# Side-chain choices in a minibinder against an allene oxide cyclase barrel-like protein

The target is an allene oxide cyclase barrel-like domain-containing protein from Actinomycetes, possibly just one domain of it. The site spans strands and loops, with hydrophobic side chains lying beside charged ones.

Target sequence: MADAAFAKLLFLEAKRIQDPDGADEVLVGRGDGGTFEKVRMREGDVFDFDERFVPFVNQAPIDVVLHEVNEVTDQVSFIGGAKIIPSEVGLGERTQAIGALSLSLYELTYKVL

The 88-residue minibinder meets this surface mainly through helices 1 and 3.

Starting binder: QSKRRASKEVVNAFKYFLEDVNFGLKIIGGEAGEAARAYEEARARFKEMMKTRPTSEMEDELESIKKKLKRIYKRALEAYEEKRRRAQ

Predicted complex (target, then binder):
Amino acid sequence: MADAAFAKLLFLEAKRIQDPDGADEVLVGRGDGGTFEKVRMREGDVFDFDERFVPFVNQAPIDVVLHEVNEVTDQVSFIGGAKIIPSEVGLGERTQAIGALSLSLYELTYKVL
Amino acid sequence: QSKRRASKEVVNAFKYFLEDVNFGLKIIGGEAGEAARAYEEARARFKEMMKTRPTSEMEDELESIKKKLKRIYKRALEAYEEKRRRAQ
Repeated sequence: MADAAFAKLLFLEAKRIQDPDGADEVLVGRGDGGTFEKVRMREGDVFDFDERFVPFVNQAPIDVVLHEVNEVTDQVSFIGGAKIIPSEVGLGERTQAIGALSLSLYELTYKVL
Repeated sequence: QSKRRASKEVVNAFKYFLEDVNFGLKIIGGEAGEAARAYEEARARFKEMMKTRPTSEMEDELESIKKKLKRIYKRALEAYEEKRRRAQ
């Protein structure tokens, strides 16, 4: 069919966080070093992107990269990332797991148009 | 310290949001008139603020501009998506 034009970011869910009694300061970033959002998330929280449209550039993957920010120390720790690829166009809502194997787990829900 | 960091993050996020909108408007084409005007207004206001204000004084207005532009941009993208579906 036609080339994919956009990824529509829908939800980010915190399935497991490092401190289950606390919250993560999650920096929701781009593969190019930019920022989508900074979100405070507790285990079980769902962040709604309010249908954030992100254009594909030259049909390259869109990277969504998560870091945790420690507000006391200002240290930034890598959580993981997801690649959204143009070939996912027309497949409806998709979910990718993001996280370190033993420390934290997030799920990103999106749709490619 | 964390206020200063948060201000830079907000400015950075706003810059990349404008870049997404700019590229998205190129995909939509000429039928994005309202969104194109809103984008240029937001871009112009951002440039003015960068010249005249410290980053710590920009956050509230940038968030307001971002929300307004996002709403208009989303509306244009939804219209574009609907036209694509009907053309099939």

All structures here are computed, as is every verdict on whether a substitution helps, harms or maintains binding; nothing is measured. Each mutant is built on the running best and compared with it, and substitutions are always in the binder.

## 1. Y16S

Y16S, in helix 1, is strongly favored by the calculation and becomes the running best. The tyrosine lies against target R30 and G34, whereas serine hydrogen-bonds to the backbone of target T35. Binder E9 also gains packing against target K38, and binder Y73 against target F53. The smaller side chain may let both helices settle closer.

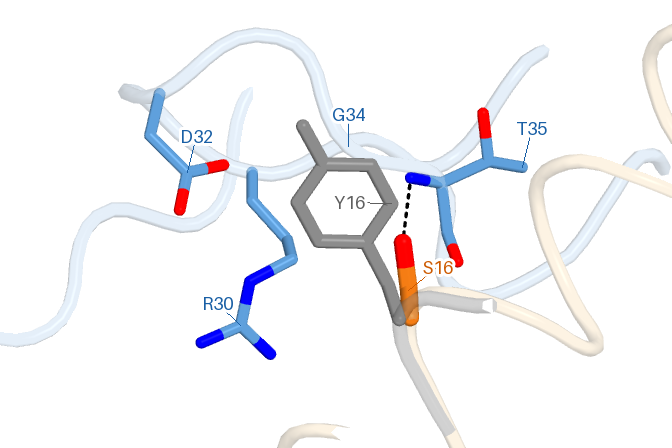
Y16S near target R30, G34 and T35, with the old side chain gray, the new one orange and target residues blue. Here and below, any dashes link polar atoms that lie close in one sampled model; the description keeps to bonds found in a majority of the models.

## 2. F17P

The calculation strongly disfavors F17P. The phenylalanine rests against target R52, and with proline the binder cannot be placed reliably. Besides removing the ring, proline lacks the backbone NH needed for helical hydrogen bonding, so it probably distorts helix 1.

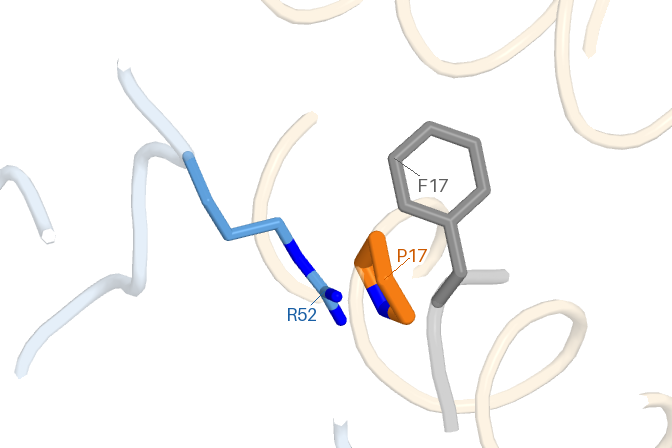
F17P overlaid on the earlier pose, beside target R52.

## 3. G24Q

G24Q, further along helix 1, is heavily disfavored. Glycine only grazes target F6 and P55, yet the mutant has no convincing bound arrangement. Sparse contacts need not mean spare room: the helix likely passes too close here to fit glutamine.

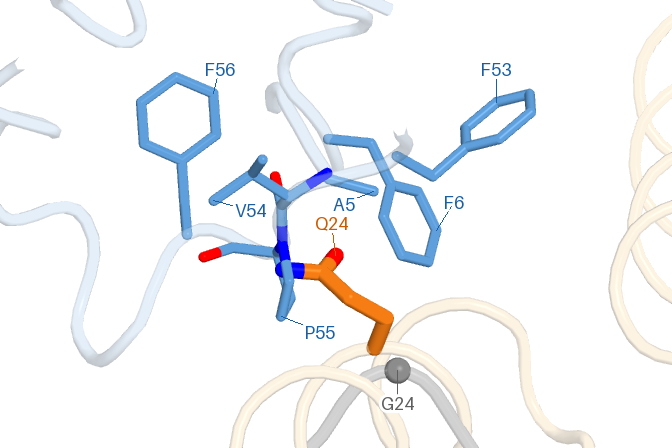
G24Q overlaid on the earlier pose, near target F6, F53 and P55.

## 4. D20I

The calculation comes down firmly against D20I. This helix 1 aspartate forms salt bridges with target R30 and R52 and touches target P55. Isoleucine cannot pair with either arginine, which may explain why no dependable complex is predicted.

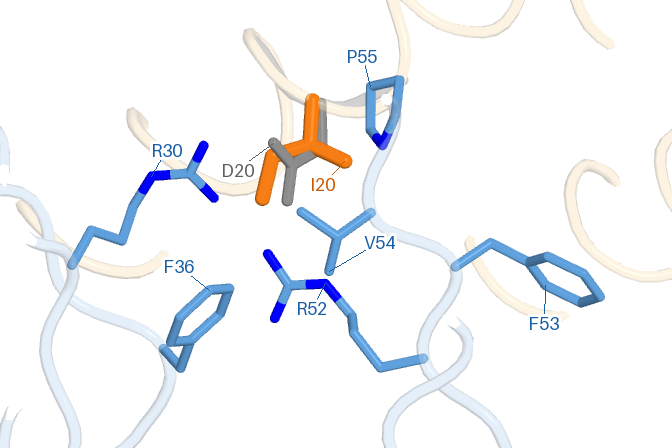
D20I overlaid on the earlier pose, with target R30, R52 and P55.

## 5. D20V

D20V is also strongly disfavored. Valine is smaller than isoleucine but equally unable to bridge target R30 and R52, and the binder's placement is again uncertain. Lost charge is a plausible common cause, although both replacements are also beta-branched, a shape that can fit awkwardly in a helix.

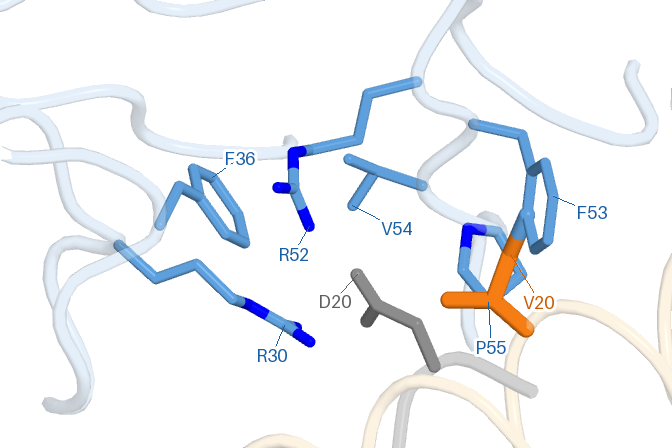
D20V with target R30, R52 and P55.

## 6. N12V

N12V, in helix 1, is disfavored. In this comparison both asparagine and valine merely brush target T35. Elsewhere, binder Y73 loses its packing with target F53, while binder K70 gains a salt bridge to target D50. A polar residue may suit the threonine better, but the contacts offer no clear explanation.

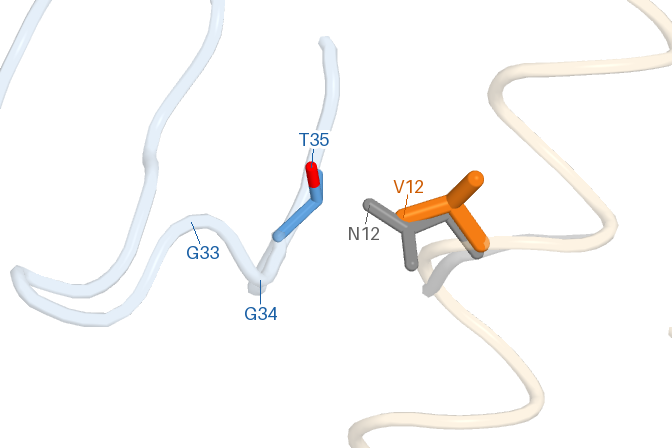
N12V beside target G33, G34 and T35.

## 7. E81D

The calculation is indifferent to E81D, in helix 3, and the running best stands. Glutamate lies against target L113, which the shorter aspartate scarcely reaches. An acidic side chain apparently gains little from touching this leucine.

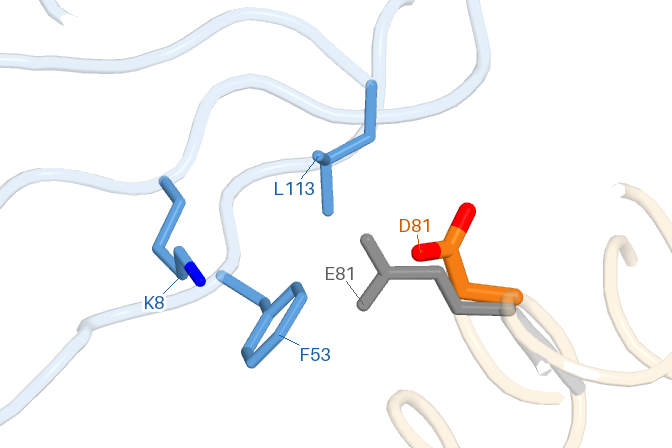
E81D near target K8, F53 and L113.

## 8. E9Q

E9Q is disfavored by the calculation. The helix 1 glutamate sits against target K38, while glutamine only skims target L27, T35 and K38. Removing a negative charge beside the lysine probably costs more than is gained from a new contact between binder I27 and target A5.

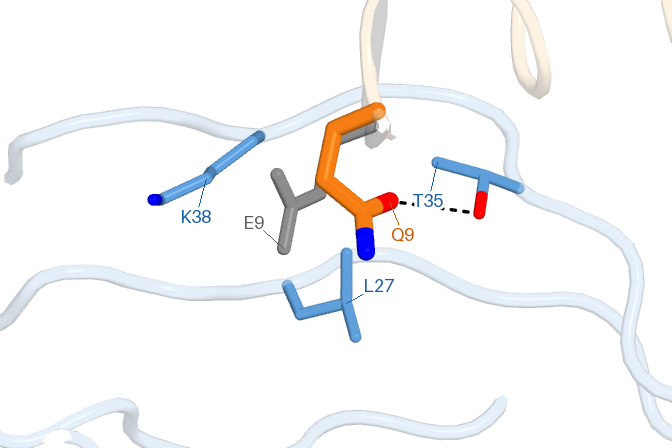
E9Q with target L27, T35 and K38.

## 9. A13L

A13L, in helix 1, is disfavored by a wide margin. Leucine keeps alanine's contact with target T35 and also reaches target E37. Although some contacts appear elsewhere, binder K66 loses its salt bridge to that glutamate, and binder F17 loses its packing with target R52. The added bulk seems to disrupt neighboring interactions.

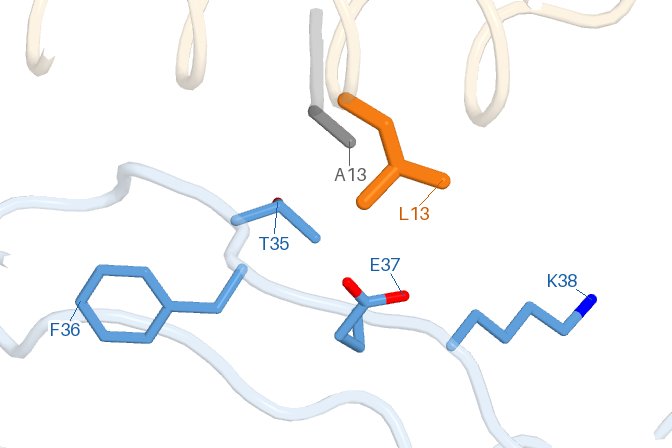
A13L beside target T35, E37 and K38.

## 10. E9D

E9D is neither favored nor disfavored, so it is not carried forward. Aspartate preserves the packing against target K38 and forms a salt bridge with it. Taken with E9Q, this suggests that charge matters more than length here.

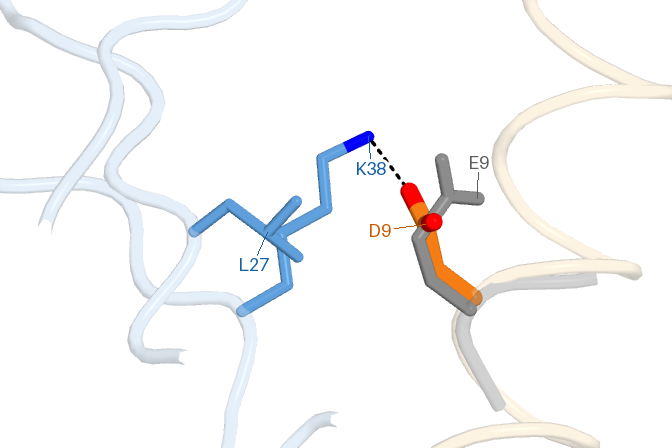
E9D near target L27 and K38.

## 11. E81L

The calculation favors E81L, which joins Y16S in the running best. Like glutamate, leucine contacts target L113, and binder K70 gains a salt bridge to target D50. Leucine plausibly suits its hydrophobic neighbor better than either acid because it has no charge to pull out of water.

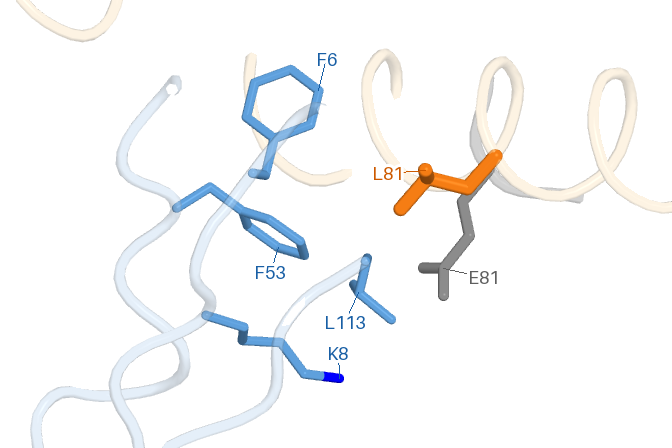
E81L with target F6, F53 and L113.

## 12. K70W

K70W, in helix 3, is disfavored. Lysine hydrogen-bonds to the backbone of target F49 and D50 and forms a salt bridge with the latter. Tryptophan makes a hydrogen bond to target D50 and lies across target E51, R52 and F53. That broader packing apparently cannot replace a positive charge at this acidic loop.

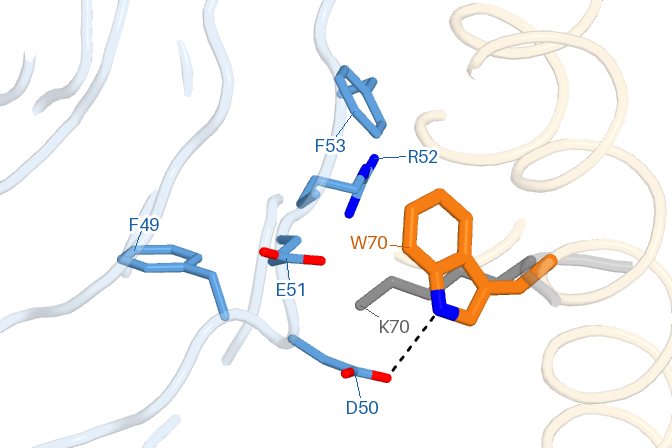
K70W beside target F49 through F53.

## 13. Y73P

Y73P is strongly disfavored by the calculation. In the running best, tyrosine makes only glancing contact with target F6, F53 and P55, yet the mutant yields no trustworthy pose. Disruption of helix 3 by proline seems a likelier cause than the loss of those contacts.

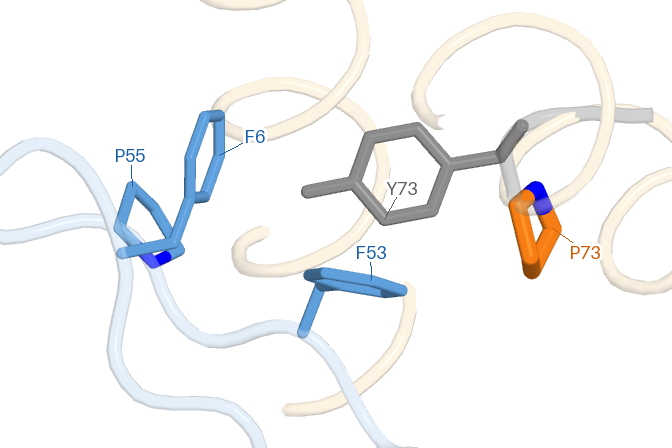
Y73P overlaid on the earlier pose, near target F6, F53 and P55.

## 14. L77V

L77V, in helix 3, is favored and enters the running best. Both side chains nestle against target F6 and F53. With valine, binder Y73 hydrogen-bonds to the backbone of target F53, binder E78 meets that same residue, and binder K70 reaches target R52, although binder D20 loses contact with target V54. The shorter side chain may let helix 3 sit more snugly.

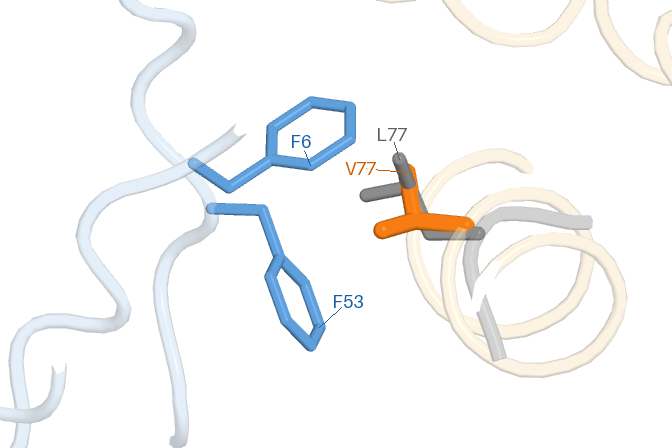
L77V with target F6 and F53.

## 15. E78L

E78L comes out about even in the calculation and is not kept. Leucine retains this helix 3 position's contact with target F53 and removes a negative charge close to target E51. That apparent repulsion may be mild, perhaps because water screens it.

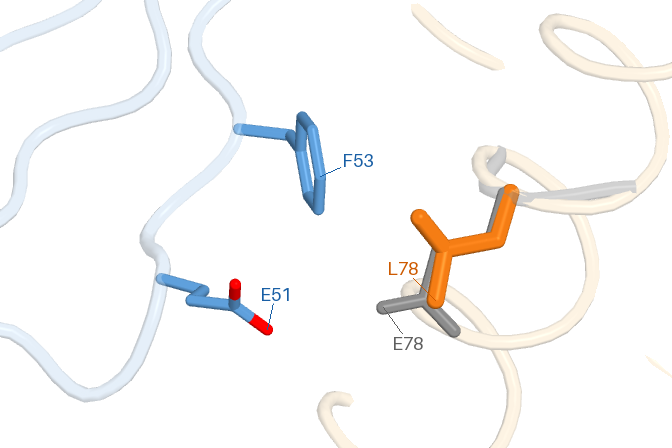
E78L near target E51 and F53.

## 16. V77A

The calculation shows no real preference for V77A, so valine stays. Alanine still contacts target F6 and F53, while binder L81 gains contact with target F6 and binder R84 with target A2. These additions may offset the smaller side chain.

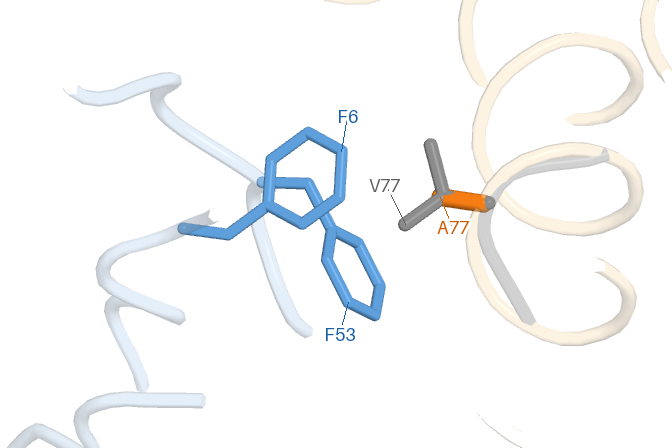
V77A beside target F6 and F53.

## What this target wants from a binder

The best design overall carries Y16S, L77V and E81L. The calculation strongly favors it over the start, and its interface is predicted with confidence.

Final binder: QSKRRASKEVVNAFKSFLEDVNFGLKIIGGEAGEAARAYEEARARFKEMMKTRPTSEMEDELESIKKKLKRIYKRAVEAYLEKRRRAQ

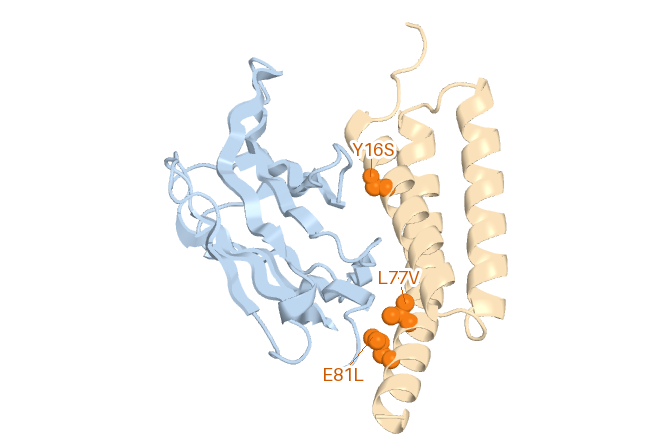
The final complex, with the target pale blue, the binder pale orange and side chains that differ from the start as orange spheres.

On binder helix 1, the predictions favor small residues where the approach seems tight: alanine at 13 and serine at 16 beside target T35, and glycine at 24 near target F6 and P55. They also favor aspartate at 20 for target R30 and R52, either acid at 9 for target K38, and asparagine over valine at 12. Binder F23 and I27 cover the area around target P55, though neither is varied here.

On binder helix 3, the predictions favor lysine at 70 for the loop around target D50, valine or alanine at 77 against target F6 and F53, and leucine at 81 beside target L113. Position 78 accepts glutamate or leucine.

The changes to avoid, according to the predictions, are proline at binder positions 17 and 73, bulk at 13, 16 and 24, and loss of the complementary charges at 9, 20 and 70.